# Nanobody substitutions against a DUF2237 protein

The target is a DUF2237 domain-containing protein. Its site combines several loops, a short strand and neighboring helices, with both hydrophobic and charged side chains.

Target sequence: MPTPKRSNAKNVLGSDLAVCSMEPMTGFYRDGCCNTGGQDVGLHVVCAEMTADFLEFSRARGNDLSTPMPMYEFPGLKPGDRWCLCAARWKEAYDAGMAPKVHLEATHISALEFASLEELQEFATESN

Starting nanobody: EVQLVESGGGLVQPGGSLTLSCAASGFTFSYYIMAWYRQAPGKKRELVAGINSGGRTNYMDSVKGRFTISRDNAKNSVYLQMNSLRAEDTAVYYCARIENEFHLYDSDFASWGQGTLVTVSS

Computed backbone of the complex, before any changes:
């Protein structure tokens, strides 16, 4: 049985958590949503839209997001893909001037443990 | 160069306590998930506890309520407070920096220290 979704999960705006991406299938639970739970120590909660610059930045910091790893249901990411990124890795990129854009409605409220709403809003996509 | 140096291991009687420390250098400590693993003779290395940069923790079931992981980002240090120790806790304890965000407790994705021996016996 797959892990149940958290039907009452909220985004950083206080509304219901939206789907981040079904293709690639993202989320700690691989259900398309940036949900989190007690076993998600990495806090895979920031719905980020990949750029080539961020992917290379991330690889240089030991977090290779480009190489597929099928044993972990990870398809490898390309520019334009959306992914539920570890909050600390988003914050690392933000502090270095390399942060990708974020989809606030699909970003779980727990991202605020690592970044302020104002910081996330600075990188919000225009329609969100 | 990433360096992780564990200390605080030793011999202790059942029911006793120890505090393990890990001093980290060579990377921006505050961005990384840190963890303690242990390896008993003849067994595979197993996750004991993990802590993210914001202080959220996870523990293996057999240590919940007895062990506490903590970190001090200003001192680049991670700690494991071990209480109510049992013979089954005897192992070499390793500090680990988790290298990527996939399957965060898989040993293939960690940088390791040299380990500190904890022996629990009467």

All structures here are predictions, and the binding outcomes are calculated from them, not measured. Residues are numbered sequentially along each chain, without an antibody numbering scheme.

## CDR3 and the target's loops and strand

What does F102Y/H103F do to the starting nanobody?

Result: Predicted binding is improved, and this mutant becomes the working design. Binder Phe102 lies against target Leu65, Met69 and Phe74; tyrosine instead meets His44, Leu65 and Trp83 and hydrogen-bonds to the Cys84 backbone. Binder His103 touches only target Tyr72, whereas phenylalanine also covers Met69 and Phe74. Fuller coverage of this largely nonpolar patch may explain the gain, though neither substitution can be credited alone.

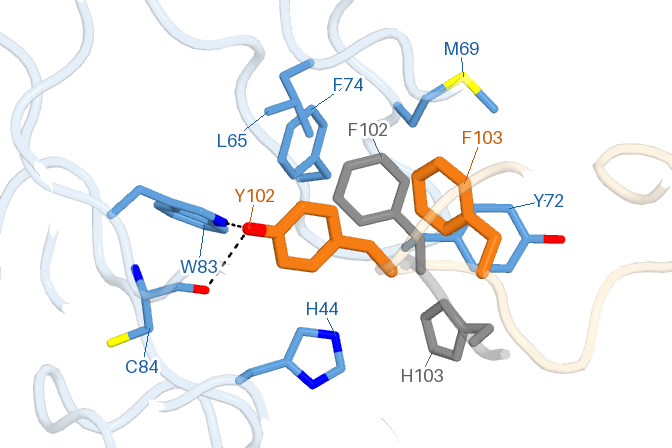
F102Y/H103F, with old side chains gray, new ones orange and target residues blue, including Leu65, Tyr72 and Trp83. Here and below, any dashes link polar atoms that lie close in one sampled model; some don't hold up in repeat predictions, and the text doesn't count them.

How does E99D/Y102G compare with the working design?

Result: Predicted binding is essentially unchanged, and the pair is not kept. Binder Asp99 retains the backbone hydrogen bond to target Arg89 and adds contact with Gly62. Glycine at 102 gives up the tyrosine's packing and hydrogen bond, only grazing target Arg30 and His44. A gain and a loss may be cancelling.

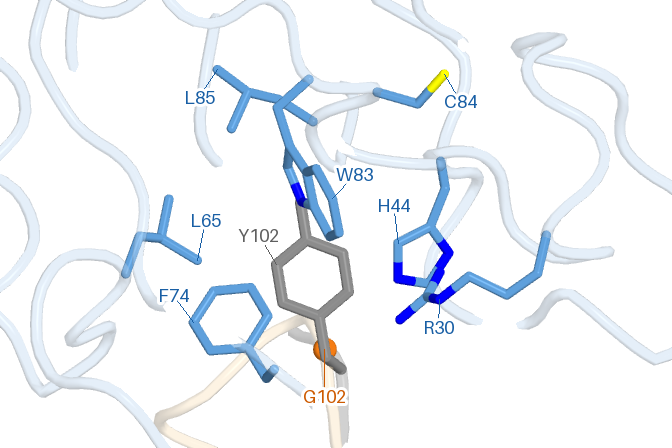
Y102G amid target Arg30, His44, Leu65 and Trp83.

What happens with E99D alone?

Result: The calculation favors it, and it joins the working design. Aspartate keeps the charge on a shorter side chain, which seems to fit better against target Gly62, and the backbone bond to Arg89 persists. This suggests that Y102G offsets the benefit in the previous mutant.

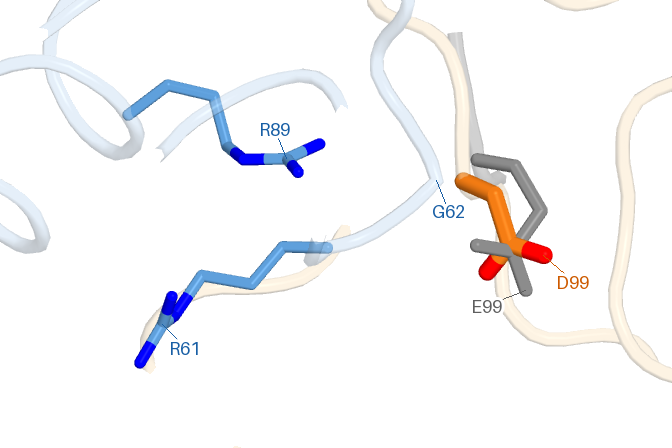
E99D beside target Arg61, Gly62 and Arg89.

How does the model respond to F103V?

Result: The substitution is predicted to be tolerated, without an advantage, so Phe103 stays. Valine still touches target Met69 and Tyr72 but no longer reaches Phe74, while binder Tyr32 gains contact with target Glu92. A smaller hydrophobic group appears sufficient here.

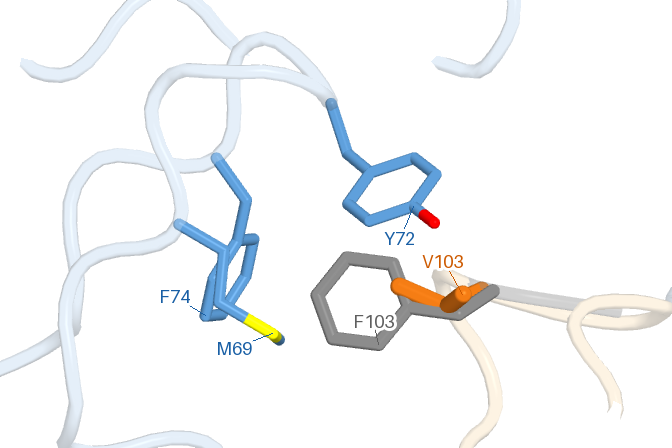
F103V with target Met69, Tyr72 and Phe74.

What is the effect of Y102I?

Result: This mutant is more likely to bind, by the model, and is carried forward. In the working design, binder Tyr102 now rests on target Phe74 and Trp83; isoleucine holds both and adds Leu65. The position seems to reward nonpolar fit without requiring a ring or hydroxyl.

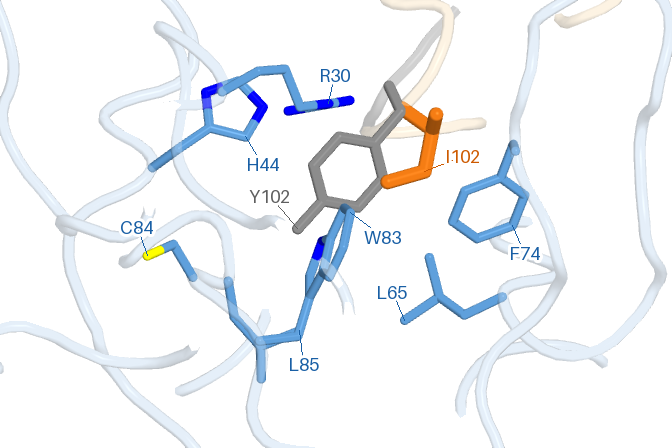
Y102I among target Leu65, Phe74 and Trp83.

What follows from N100R?

Result: Predicted binding is reduced, and Asn100 remains. Arginine preserves the hydrogen bond to the target's Asp64 backbone and also lies against that residue. Nearby, binder Glu101 gains a salt bridge to target Arg89, and binder Leu104 meets target Phe28. However, Asp99 loses target Gly62, and Glu101 loses its packing and backbone bond to target Asn63. The rearrangement plausibly costs more than the added contacts return.

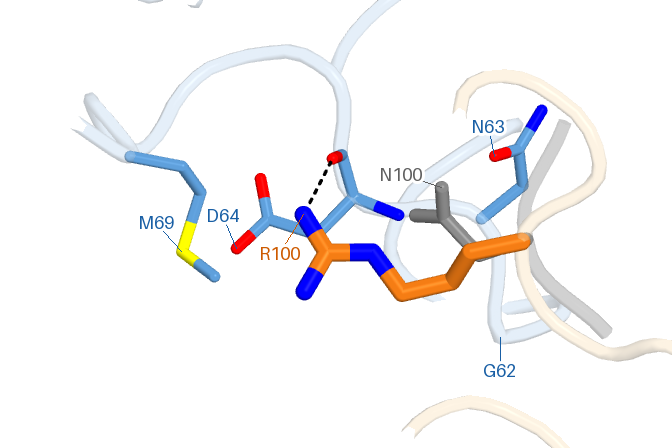
N100R near target Gly62, Asn63 and Asp64.

How does E101G fare?

Result: It is disfavored by the calculation and set aside. Binder Glu101 fits against target Asn63, Leu65, Leu85 and Cys86, with hydrogen bonds to His44, Asn63 and the Cys86 backbone. Glycine keeps only the bond from its own backbone to His44, so the glutamate side chain probably anchors the loop.

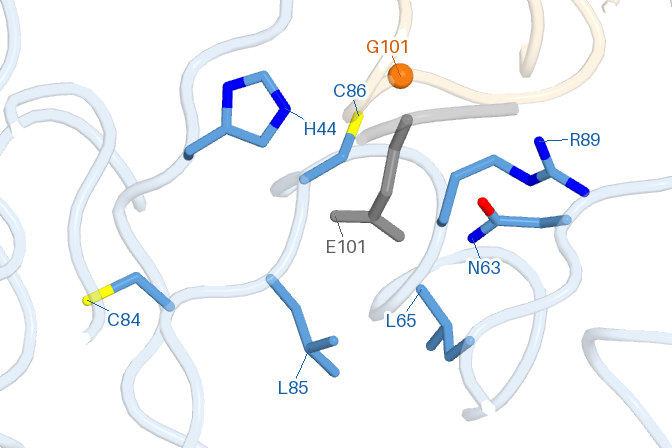
E101G with target His44, Asn63, Leu85 and Cys86.

What does I98Y do near the base of CDR3?

Result: It is predicted to be severely damaging and is not adopted. Binder Ile98 only brushes target Arg89, and the mutant cannot be placed reliably on the target. Contacts do not explain the loss; the larger ring might disturb the loop's shape.

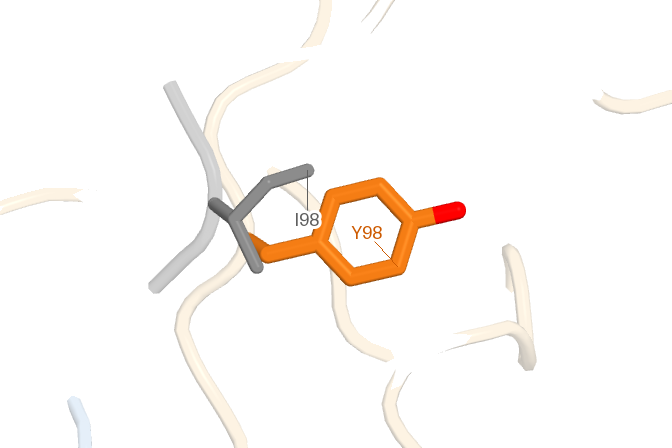
I98Y, with no target residue near enough to draw.

## Around target Val41 and the interface margins

What comes of I33V in CDR1?

Result: Predicted binding holds steady, and the working design keeps Ile33. Both side chains touch target Val41, so isoleucine's extra carbon appears dispensable.

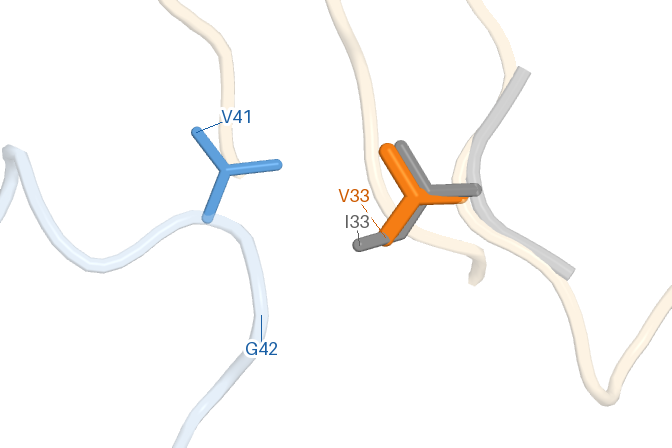
I33V beside target Val41 and Gly42.

Does S107A in CDR3 alter the prediction?

Result: The calculation is indifferent, and Ser107 stays. Neither serine nor alanine makes lasting contact with the target, consistent with a hydroxyl that contributes little. Binder Tyr32 picks up target Glu92 without evident benefit.

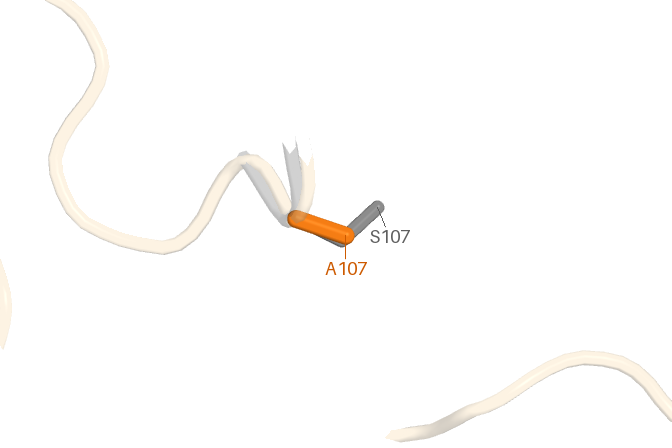
S107A, with no target residue within drawing range.

## The target's helices and adjoining loop

How does S53H in CDR2 turn out?

Result: The mutant is far less likely to bind, by the model, and is dropped. Binder Ser53 skims target Phe114, whereas histidine sits against Ala88. Binder Tyr31 leaves target Glu92 and Asp95 for Arg61 and Arg89, and binder Tyr32 loses its packing against target Arg89. The bulkier residue appears to shift the nanobody, disrupting CDR1's grip on the helix.

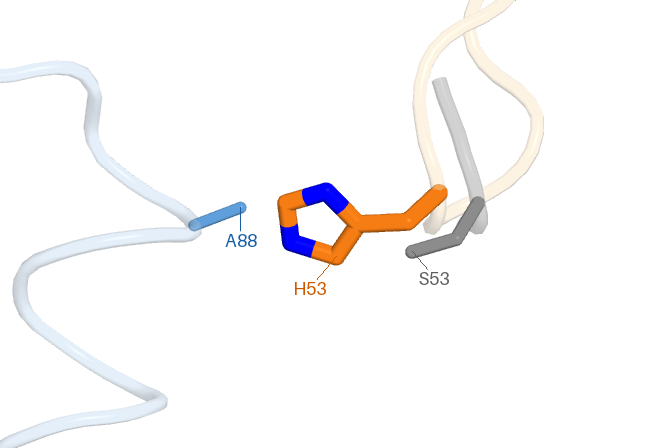
S53H near target Ala88, with the old binder laid onto the new pose.

What about S53G/Y105F?

Result: The pair is predicted to be advantageous, and both substitutions enter the working design. Binder Gly53, like serine, scarcely reaches target Phe114. In CDR3, Phe105 settles against target Val41, which tyrosine only grazes, and binder Tyr32 gains target Glu92. Removing the ring's hydroxyl may suit the nonpolar valine, and glycine may ease the fit, but their contributions cannot be separated.

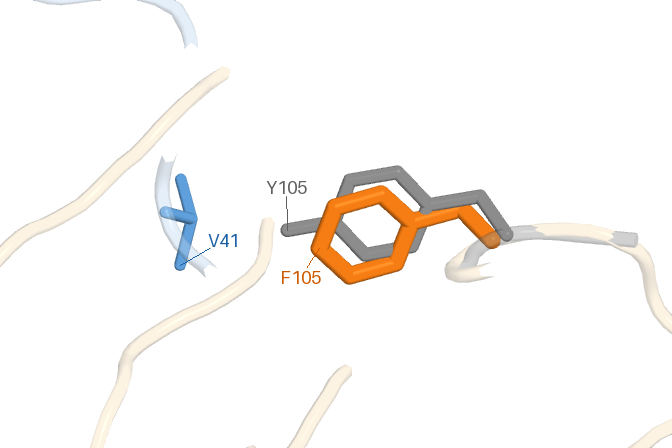
Y105F next to target Val41.

What does the calculation make of Y31G/R56H?

Result: Predicted binding is sharply reduced, so neither is kept. Binder Tyr31 lies along target Lys91, Glu92 and Asp95, while binder Arg56 touches target Leu43 and forms a salt bridge with Glu113. The mutant yields no trustworthy arrangement. Glycine lacks the ring, and histidine is shorter than arginine and mostly neutral, so either or both could be responsible.

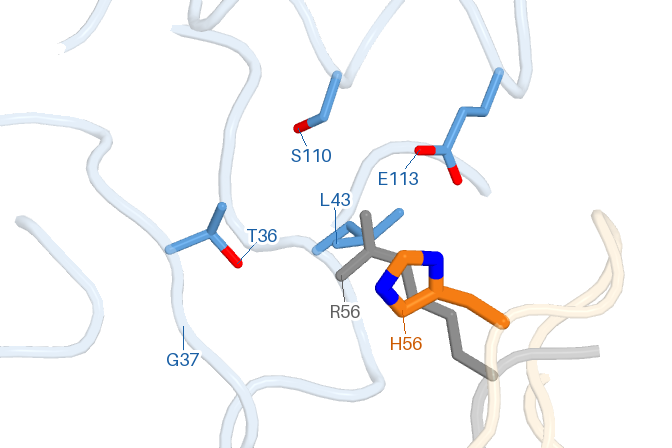
R56H with target Leu43, Ser110 and Glu113.

And what does Y31F do?

Result: The calculation disfavors it, and Tyr31 is retained. Phenylalanine still meets target Lys91 and Glu92 but loses both the contact and the hydrogen bond with Asp95. That points to the tyrosine hydroxyl as a useful donor to the carboxylate.

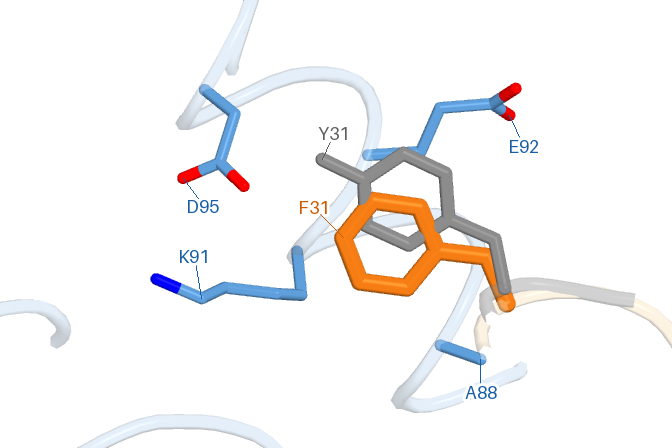
Y31F alongside target Lys91, Glu92 and Asp95.

How does G53L/F103L compare?

Result: It is strongly disfavored by the calculation, and the working design stands. Binder Gly53 lightly touches target Phe114, and binder Phe103 covers target Met69, Tyr72 and Phe74; the mutant gives no dependable structure for comparison. Since valine is tolerated at 103 and histidine is disfavored at 53, crowding by Leu53 is the likelier cause, although it is not tested alone.

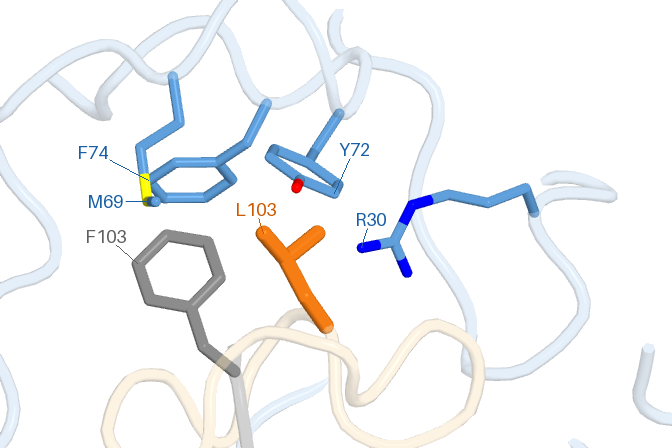
F103L with target Arg30, Met69, Tyr72 and Phe74.

## The whole interface

The best design overall carries S53G/E99D/F102I/H103F/Y105F relative to the start. Its predicted binding is greatly improved, and its interface is modelled with confidence.

Final nanobody: EVQLVESGGGLVQPGGSLTLSCAASGFTFSYYIMAWYRQAPGKKRELVAGINGGGRTNYMDSVKGRFTISRDNAKNSVYLQMNSLRAEDTAVYYCARIDNEIFLFDSDFASWGQGTLVTVSS

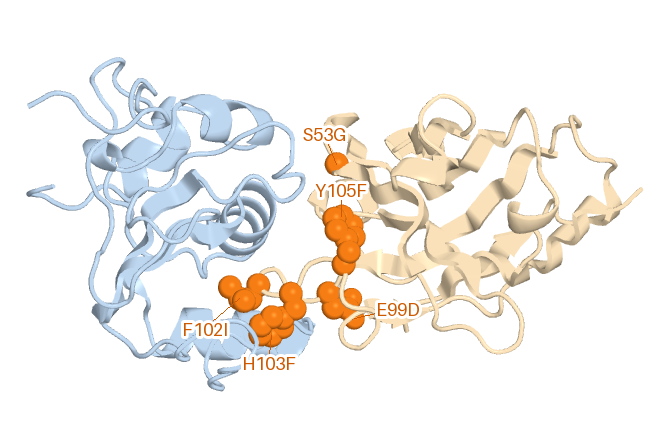
The final complex, with the target pale blue, the binder pale orange and side chains that differ from the start as orange spheres.

The predictions favor a CDR3 that combines nonpolar packing with polar anchors. Binder Ile102 fits target Leu65, Phe74 and Trp83, phenylalanine or valine at 103 covers target Met69 and Tyr72, and binder Ile33 and Phe105 meet target Val41. Beside the hydrophobic residues of CDR3, the model prefers a short aspartate at 99, asparagine at 100 and a hydrogen-bonding glutamate at 101.

At the helices, the favored design pairs the binder's Tyr31 hydroxyl with target Asp95 and keeps position 53 small. It also retains the salt bridge from binder Arg56 to target Glu113, whose separate value is untested. The predictions argue against bulk at 53, tyrosine at 98, arginine at 100, glycine at 101 or 102, and removing the hydroxyl at 31.